Scientist: An aspartate near the target's N terminus is ringed by antibody side chains. The target is an ArsR family transcriptional regulator from Methylobacteriaceae, and the binder is an antibody Fv.

Target sequence: MNDDAALSMLVALAQETRLAVLLTLLRHLPDGVSAGRLAEAVGCAPSTLSFHVQHLAGAGLVRSHRQAQSVVYFAVPDTVGGLTTFLTRECCQGRPESCGLPPVGRMTQGQGCS

Starting Fv: VH: EVQLQQSGPELVKPGASVKMSCKASGYFSEYSYMHWVKQKPGQGLEWIGYILAAIDKVKYNEKFKGKATLTSDKSSSTAYMELSSLTSEDSAVYYCARKNDFDYWGQGTLVTVSA VL: DIVMTQSPATLSVTPGDRVSLSCRASQSIYDDLHWYRQKSHESPRLLIKYASKLFSGIPSRFSGSGSGSDFTLSINSVEPEDVGVYYCQNNYRSPYTFGSGTKLEIK

The predicted pose of the binder on its target:
């Protein structure tokens, strides 16, 4: 993931409703959340939800799936993992503990620097 | 299905300018990058630049600064590229491609520069 | 600028063959490498993103491997529809440069 990809994701997340949407979807993985339930969970109108989700999807953070006559939304785990790696990889090339990460030699794979 | 519909071919004279469009059908967001790529006949691909409408950000390959100008119209989900001071070296197919992973491409716009 | 070097320039194969296409970056780009196929008179199509992640709708006979500066696209059983030019792309830093391509032909 490059700086430009990370920038668009950070810009898309710099809004309270969009942040709440992403966090809600992450909690439900590997399952999705229907548009109606998601709007209810974050406390916004369905049209407001649709607007915010379109922007998260544009940044690659959310994916949709049509199921019958409803839409189900999913967080994209690889994109979130990619952003996490992007934010930490400079520390992983030096001293991971400087960013509050575990030392390289004692950790399980995927829980910091790998 | 996501489609990027580009404007039709252009036949232009040296020294002129041309402005082409790339319109997203269906789902499009100002938080998505739109990239532009040049391909001369029988040759490879050359990245020109991108626009990110959400923050009015444009980035150019240094090779195309002063040649290409990227803009967008959020209300119509359309990105534009203008090429100025055309020469025969500008004769190519120009593609738009969306998002930072270039996941979908337009059909291309052929620009032919001839005297 | 990051230079992307692809080899071979042309690869002639028989349907059913397993093939490997090479891409080398002039510096480490981690896994920020994409692969595309361009069929004659068509736009490029994304095949593999981030060196090894198969794009949605792409047949599973395609796979990617490598990291750092050396990358490989593999097709485990070539089909006639796989004819075209394959490009790798640096997606690590702008300018987002492409390799010169590998042309895949059927004998």
């Amino acid at each position: 993931m490059n700086d430009d990809a990370a920038l668009s994701m950070l810009v898309a997340l710099a809004q309270e409703t969009r942040l709440a949407v992403l966090l809600t979807l992450l909690r439900h993985l590997p399952d999705g959340v229907s548009a109606g339930r998601l709007a209810e969970a974050v406390g916004c109108a369905p049209s407001t939800l649709s607007f915010h989700v379109q922007h998260l999807a544009g940044a690659g953070l959310v994916r949709s799936h049509r199921q019958a006559q409803s839409v189900v939304y999913f967080a994209v785990p690889d994109t979130v993992g990619g952003l996490t790696t992007f934010l930490t990889r400079e520390c992983c090339q030096g001293r991971p503990e400087s960013c509050g990460l575990p030392p390289v030699g004692r950790m399980t794979q995927g829980q910091g620097c790998s | 299905e996501v489609q990027l519909q580009q404007s039709g071919p252009e036949l232009v004279k040296p020294g002129a300018s041309v402005k082409m469009s790339c319109k997203a059908s269906g789902y499009f967001s100002e938080y998505s990058y739109m990239h532009w790529v040049k391909q001369k006949p029988g040759q490879g691909l050359e990245w020109i630049g991108y626009i990110l409408a959400a923050i009015d950000k444009v980035k150019y390959n240094e090779k195309f600064k002063g040649k290409a100008t990227l803009t967008s119209d959020k209300s119509s989900s359309t990105a534009y590229m203008e090429l100025s001071s055309l020469t025969s070296e500008d004769s190519a197919v120009y593609y738009c491609a969306r998002k930072n992973d270039f996941d979908y491409w337009g059909q291309g716009t052929l620009v032919t520069v001839s005297a | 600028d990051i230079v992307m070097t692809q080899s071979p320039a042309t690869l002639s194969v028989t349907p059913g063959d397993r093939v490997s296409l090479s891409c080398r970056a002039s510096q480490s780009i981690y896994d920020d490498l994409h692969w595309y196929r361009q069929k004659s008179h068509e736009s490029p199509r994304l095949l593999i993103k981030y060196a090894s992640k198969l794009f949605s709708g792409i047949p599973s006979r395609f796979s990617g491997s490598g990291s750092g500066s050396d990358f490989t696209l593999s097709i485990n059983s070539v089909e006639p529809e796989d004819v075209g030019v394959y490009y790798c792309q640096n997606n690590y830093r702008s300018p987002y440069t492409f390799g010169s391509g590998t042309k895949l032909e059927i004998k």

What does the interface look like?

Colleague: The structures are computed, as is every verdict on whether a change strengthens, weakens or preserves binding. Numbering runs sequentially along each chain; H: and L: mark the antibody's heavy and light chains, and unprefixed residues are the target's. That aspartate, Asp4, meets H:Tyr33, H:Tyr50, H:Lys59 and L:Tyr96. Heavy-chain loops also cover the helical stretches from Leu7 to Ala12 and around His55, while the light chain reaches Met1, Asn2, Asp78 and Arg89. The best design so far is the reference, beginning with this one.

Scientist: The first candidate has H:Phe28Ser and H:Lys99Met. The phenylalanine has no steady contact, and the lysine grazes Ala57, Gly58 and Gly60. True or false: predicted binding changes very little.

Colleague: False; it improves, and this becomes the reference. H:Ser28 packs against Gln54, while H:Met99 still only skims the target. Removing a charge beside that uncharged patch may help, but neither change is tested alone.

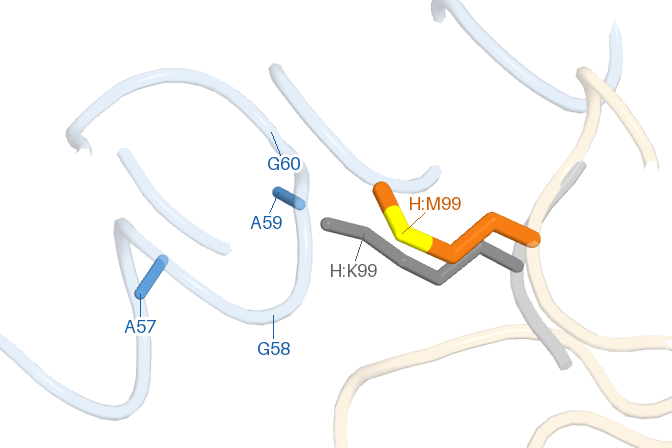
H:Lys99Met beside Ala57, Gly58, Ala59 and Gly60, with the old side chain gray, the new one orange and target residues blue. Dashes in these pictures mark polar contacts in a single prediction; only those that persist from model to model count as bonds in the text.

Scientist: L:Asn91 hydrogen-bonds to Asn2 through both backbone and side chain. Does L:Asn91Asp retain less predicted affinity than the reference?

Colleague: Yes, it retains less. Both bonds survive, so the likely cost is a negative charge close to the acidic Asp3 and Asp4.

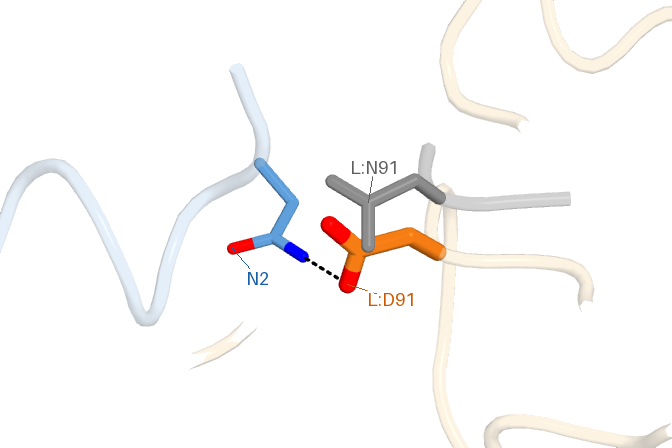
L:Asn91Asp beside Asn2.

Scientist: Take H:Tyr31Asp, H:Tyr50Asp, H:Leu52Val and L:Tyr96Ser together. H:Tyr31 bonds to His55, the other tyrosines bond to Asp4, and the leucine brushes Ser8. Do they undermine the reference's modelled binding?

Colleague: Yes, severely. No reliable pose emerges, so there are no contacts to interpret. Replacing two partners of Asp4, one with a like charge, is a plausible cause.

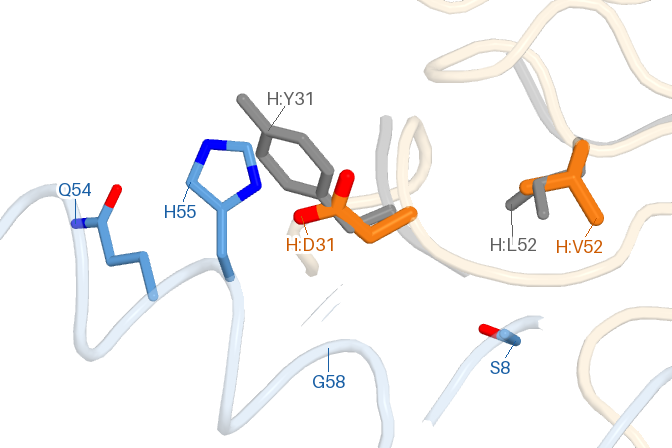
H:Tyr31Asp and H:Leu52Val with Ser8, Gln54, His55 and Gly58.

Scientist: H:Tyr33 lies against Asp4 and Ser8 and hydrogen-bonds to the Asp4 backbone. Should I expect H:Tyr33Leu to boost binding?

Colleague: Yes, a large boost is predicted, making this the reference. Leucine gives up the bond but still packs on both residues. H:Ser28 gains a hydrogen bond to His55, and H:Tyr31 settles against Val11 and Ala12. The smaller side chain probably lets the whole loop sit better.

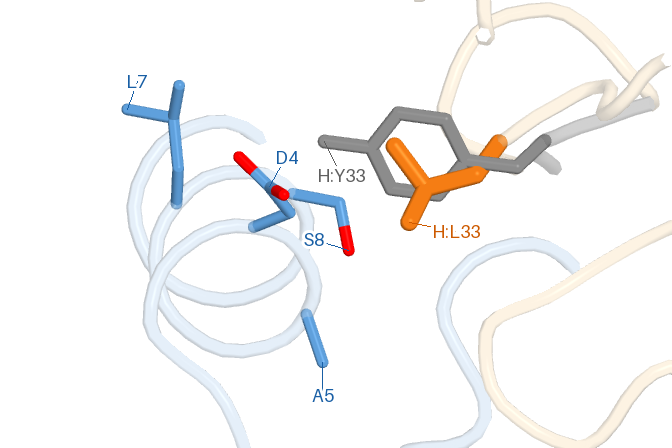
H:Tyr33Leu with Asp4, Ala5, Leu7 and Ser8.

Scientist: H:Ser32 hydrogen-bonds to the Gly58 backbone. How should H:Ser32Ala rank?

Colleague: Level with the reference in predicted binding, so it isn't kept. Alanine only grazes Gly58, suggesting that the bond is worth little more than one to water.

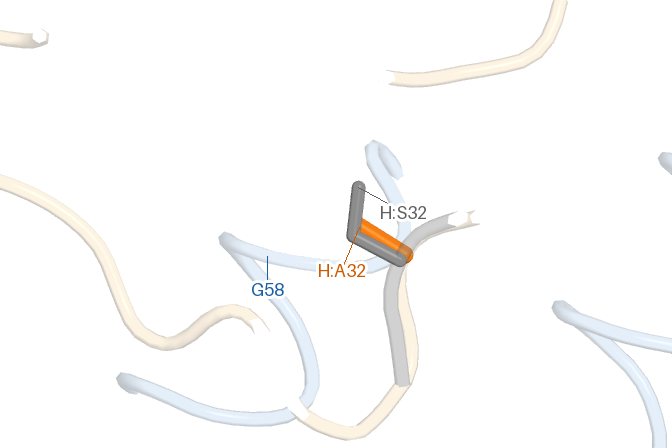
H:Ser32Ala beside Gly58.

Scientist: Now H:Glu30Ile, H:Tyr50Arg, H:Asn100Ser and L:Asp32Tyr. The glutamate touches His55, the tyrosine bonds to Asp4, and the asparagine to Asn2. The aspartate bonds to the Met1 backbone and pairs with Arg89. True or false: modelled binding hardly moves.

Colleague: True, and the reference stays. H:Ile30 still touches His55, and H:Arg50 forms a salt bridge with Asp4. H:Ser100 and L:Tyr32 lose the polar links but keep packing on Ala5 and Met1, respectively. Gains and losses may cancel.

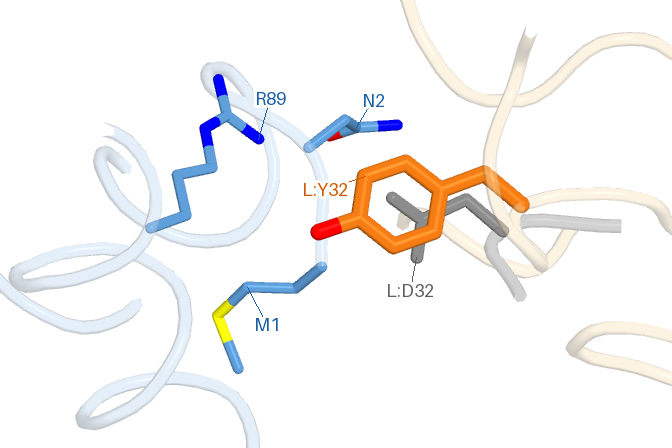
L:Asp32Tyr with Met1, Asn2 and Arg89.

Scientist: H:Ile55 rests on Val11, and L:Tyr96 packs against and bonds to both Asn2 and Asp4. With H:Ile55Gln and L:Tyr96Lys, is less affinity predicted?

Colleague: Yes, far less. Glutamine still reaches Val11, and lysine pairs with Asp4 but loses Asn2. H:Tyr31 also leaves Val11 and Ala12. A salt bridge may be a poor substitute for a ring serving two residues, though a polar group against Val11 could hurt too.

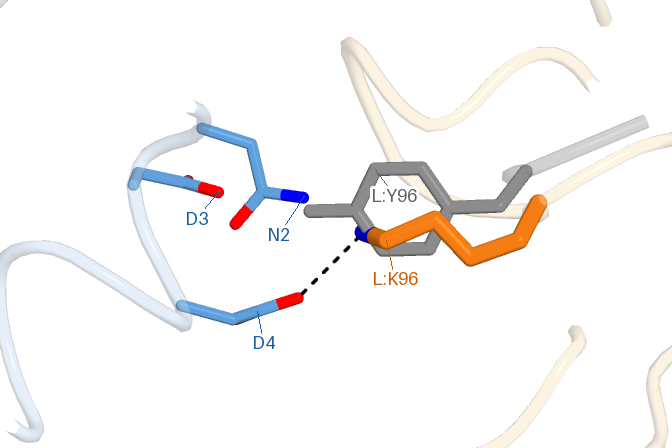
L:Tyr96Lys with Asn2, Asp3 and Asp4.

Scientist: H:Ser28 touches Gln54 and bonds to His55, while L:Ser94 skims Asp4. Do H:Ser28Pro and L:Ser94Tyr undermine the reference?

Colleague: Yes, predicted binding falls sharply. Proline keeps Gln54 but loses the His55 bond, the tyrosine finds no steady partner, and H:Tyr31 loses its bond to Arg18. Proline's constrained backbone may distort the loop.

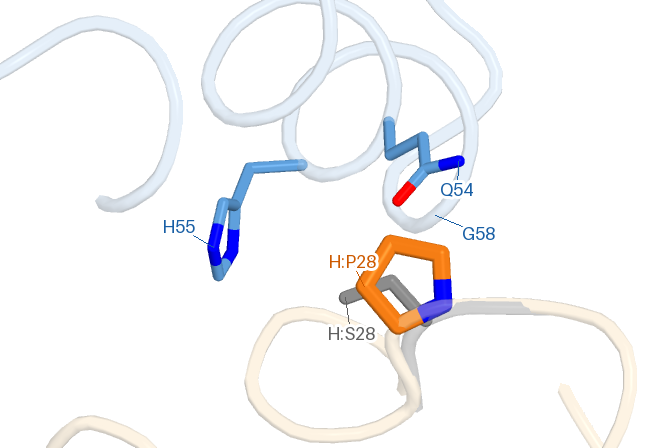
H:Ser28Pro with Gln54, His55 and Gly58.

Scientist: H:Leu33 packs on Asp4 and Ser8, and L:Asp32 holds Met1 and Arg89. Should I expect a boost from H:Leu33Phe with L:Asp32Leu?

Colleague: No, expect a decline. L:Leu32 keeps only the packing on Met1. Phenylalanine adds Ala5, but the contacts that H:Ser28 and H:Tyr31 gained alongside H:Leu33 disappear. That resembles the earlier tyrosine, so a ring here may be too bulky.

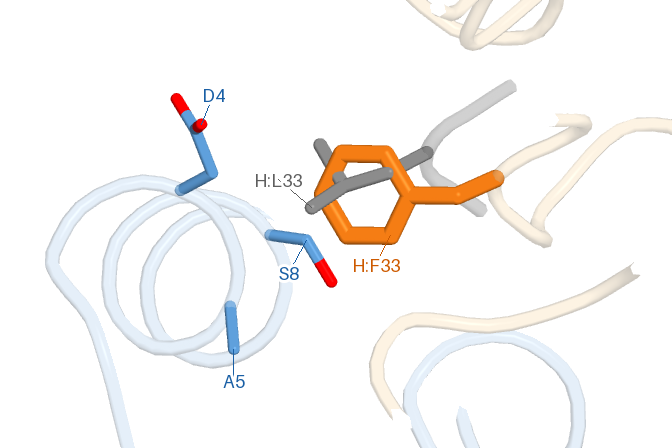
H:Leu33Phe with Asp4, Ala5 and Ser8.

Scientist: H:Leu52 sits against Ser8. Where should H:Leu52Ile rank?

Colleague: Below the reference in predicted binding. Isoleucine also packs on Ser8, so the contacts don't explain the drop. Branching nearer the backbone may fit less well.

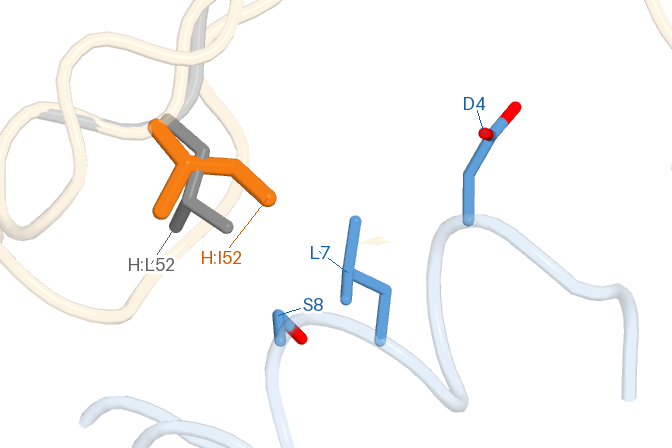
H:Leu52Ile with Asp4, Leu7 and Ser8.

Scientist: Consider H:Leu33Gln and H:Lys59His. The leucine covers Asp4 and Ser8, and the lysine forms a salt bridge with Asp4. True or false: computed binding changes very little.

Colleague: False; it deteriorates. Glutamine bonds to the Asp4 backbone but leaves Ser8, and histidine, usually uncharged, only grazes Asp4. The new bond apparently cannot repay the lost packing and charge pair.

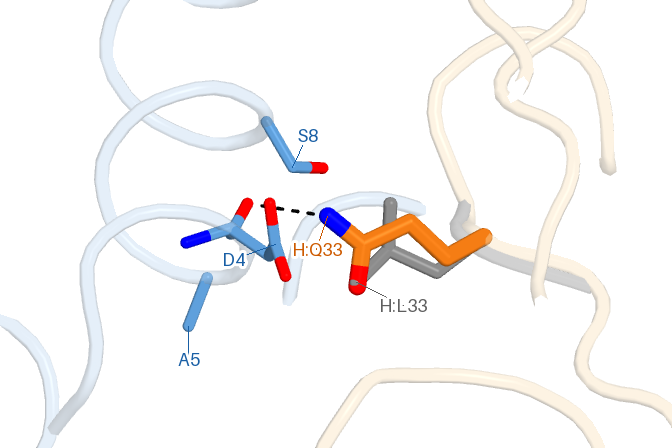
H:Leu33Gln with Asp4, Ala5 and Ser8.

Scientist: H:Glu30 leans on His55, and L:Tyr50 brushes Met1. Does a candidate with H:Glu30Lys and L:Tyr50Asp retain less affinity?

Colleague: No, about the same is predicted, and it isn't adopted. The aspartate has no steady contact. Lysine leans on His55 as glutamate and isoleucine do, suggesting that this contact depends little on charge.

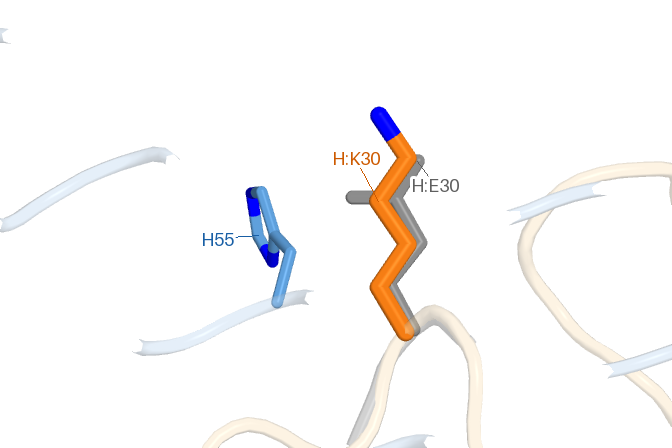
H:Glu30Lys beside His55.

Scientist: Next come H:Tyr31Asp, H:Leu52Met, H:Ala54Glu and L:Tyr30Phe. H:Tyr31 packs on Val11, Ala12 and His55 and bonds to Arg18. The leucine touches Ser8, the alanine skims Val11, and L:Tyr30 lies against Arg89. Do these undermine modelled binding?

Colleague: Yes, greatly. H:Asp31 keeps only His55, and H:Glu54 grazes Val11 and His55. Methionine adds Val11 and phenylalanine adds Gln93, but H:Ser28 loses its His55 bond. Two new acids near a nonpolar patch could be costly, though the blame can't be divided.

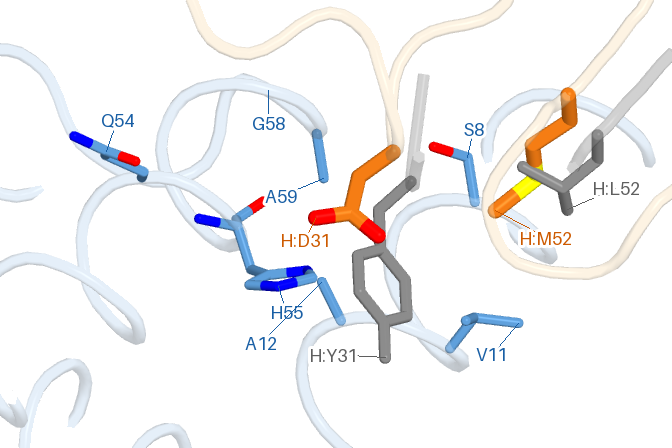
H:Tyr31Asp and H:Leu52Met with Ser8, Val11, Ala12, Gln54, His55, Gly58 and Ala59.

Scientist: H:Lys57 packs on Leu7, and L:Asp32 links Met1 and Arg89. Should I expect H:Lys57Asp with L:Asp32Trp to boost binding?

Colleague: No, expect a steep decline. The short aspartate scarcely reaches Leu7, and tryptophan replaces polar bonds with packing on Met1, Asn2 and Arg89. Since a tyrosine at L:32 is tolerated in another combination, I suspect tryptophan's greater bulk or the added acid near the target's acidic end.

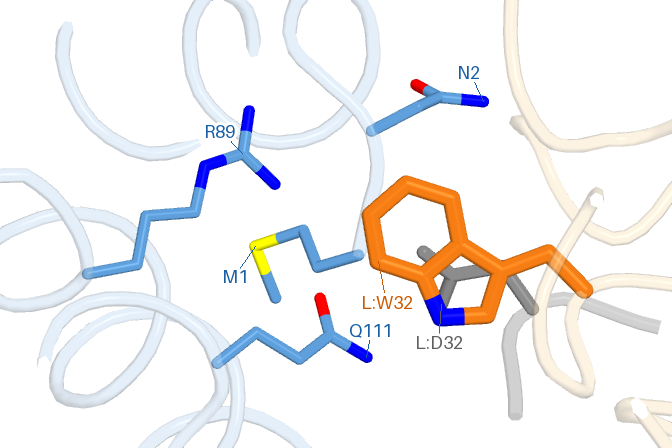
L:Asp32Trp with Met1, Asn2, Arg89 and Gln111.

Scientist: How should H:Leu33Thr, L:Tyr30Phe, L:Tyr50Arg and L:Tyr92Phe rank together? The leucine packs on Asp4 and Ser8. The tyrosines, in order, touch Arg89, brush Met1 and bond to Glu90.

Colleague: Far below the reference, by prediction. All four replacements make only glancing contact. Threonine is probably too short to fill leucine's place, and L:Phe92 lacks the hydroxyl for bonding to Glu90.

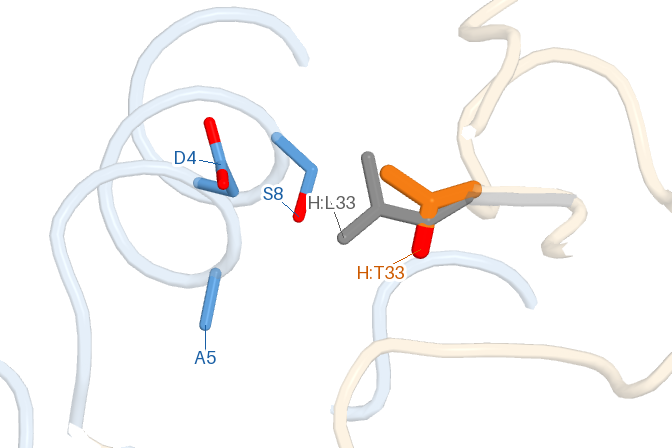
H:Leu33Thr with Asp4, Ala5 and Ser8.

Scientist: Take H:Ser28Val, H:Leu33Phe, L:Tyr30Trp and L:Tyr92Asp. The serine meets Gln54 and His55, the leucine Asp4 and Ser8, and the tyrosines Arg89 and Glu90, respectively. True or false: predicted binding barely shifts.

Colleague: False; it weakens. Tryptophan packs on Arg89 and Gln93, aspartate pairs with Arg89, and phenylalanine again adds Ala5. But valine loses steady contact, and H:Tyr31 leaves Val11, Ala12 and Arg18. Disturbing that heavy-chain loop seems to outweigh the additions.

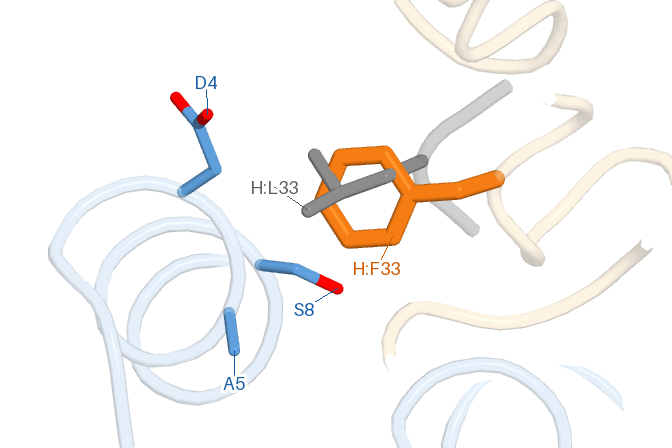
H:Leu33Phe against Asp4, Ala5 and Ser8.

Scientist: H:Tyr31 spans Val11, Ala12, Arg18 and His55, and H:Leu52 touches Ser8. Do H:Tyr31Asp and H:Leu52Phe leave less predicted affinity?

Colleague: No, about the same, so the reference stands. Aspartate bonds to His55 and packs on Gly58 and Ala59, while phenylalanine covers Ser8 and Val11, although H:Ser28 loses its contacts. The new ring may compensate for the old one at Val11. So H:Tyr31Asp need not be harmful, and its effect seems to depend on the accompanying changes.

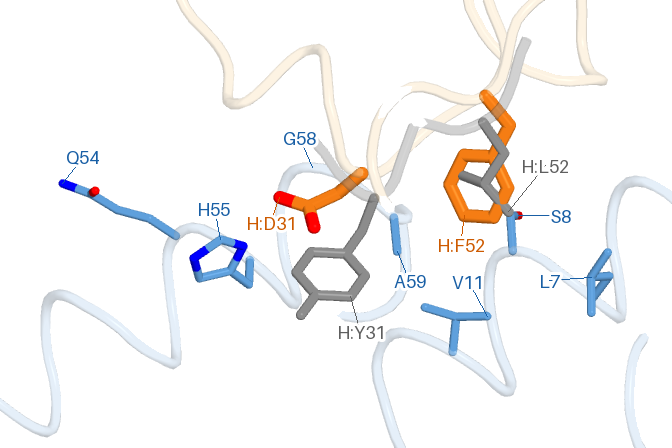
H:Tyr31Asp and H:Leu52Phe with Leu7, Ser8, Val11, Gln54, His55, Gly58 and Ala59.

Scientist: Now H:Glu30Lys, H:Met99Ser, H:Asp101Glu and L:Tyr30Arg. The glutamate touches His55, the methionine skims Gly58 to Gly60, the aspartate has no steady partner, and the tyrosine packs on Arg89. Do they undermine the reference?

Colleague: No, they build on it: predicted binding improves, and all four are kept. H:Lys30 stays on His55, where H:Ser28 adds packing, and neither H:Ser99 nor H:Glu101 makes steady contact. L:Arg30 packs on Arg89 despite their like charges, and L:Asp32 loses its salt bridge there. These contacts don't readily explain the gain.

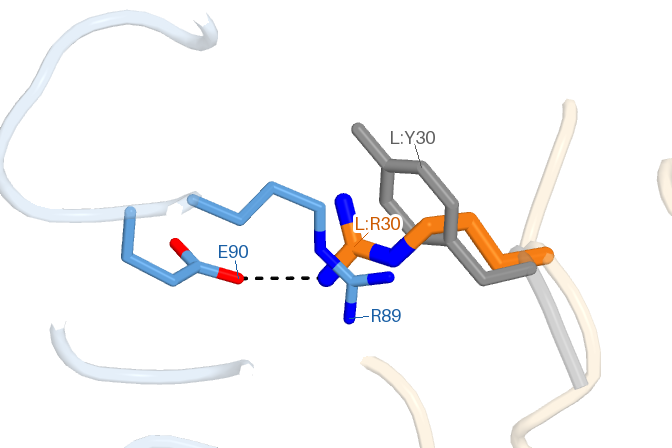
L:Tyr30Arg with Arg89 and Glu90.

Scientist: Which design is best overall?

Colleague: That last candidate, with a confidently modelled interface and far better predicted binding than the start. Relative to the start, it carries H:Phe28Ser, H:Glu30Lys, H:Tyr33Leu, H:Lys99Ser, H:Asp101Glu and L:Tyr30Arg.

Final Fv: VH: EVQLQQSGPELVKPGASVKMSCKASGYSSKYSLMHWVKQKPGQGLEWIGYILAAIDKVKYNEKFKGKATLTSDKSSSTAYMELSSLTSEDSAVYYCARSNEFDYWGQGTLVTVSA VL: DIVMTQSPATLSVTPGDRVSLSCRASQSIRDDLHWYRQKSHESPRLLIKYASKLFSGIPSRFSGSGSGSDFTLSINSVEPEDVGVYYCQNNYRSPYTFGSGTKLEIK

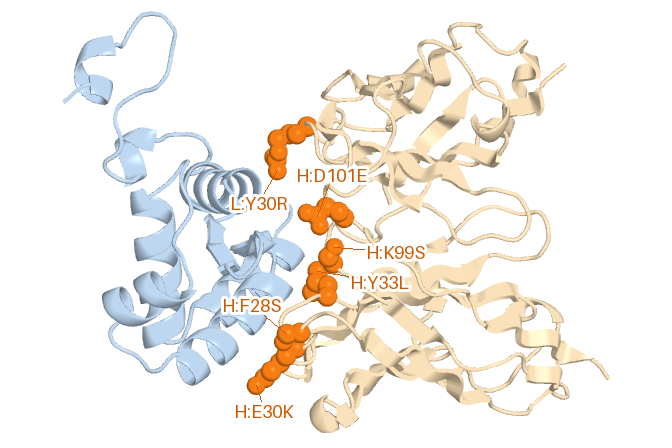
The final complex, with the target pale blue, the binder pale orange and side chains that differ from the start as orange spheres.

Scientist: What does this target want from a binder?

Colleague: The predictions favor a medium-sized nonpolar side chain at H:33 against Asp4 and Ser8; leucine there is the only gain traced to a single change. Around Asp4 they favor hydrogen-bond donors and positive charge, supplied by H:Tyr50, H:Lys59 and L:Tyr96, with neutral L:Asn91 holding Asn2. Along Leu7 to Ala12 they favor hydrophobic cover from H:Tyr31, H:Leu52, H:Ile55 and the long stem of H:Lys57. Small, polar H:Ser28 suits His55, while H:30 and H:32 appear tolerant.

They disfavor an acid at L:91 and isoleucine at H:52. Less certainly, because the changes come in groups, they disfavor rings or polar residues at H:33, proline or valine at H:28, losing L:Tyr96, and adding acids near the target's N terminus. Extra contacts at one position seem to be a poor trade when they unseat the neighboring residues.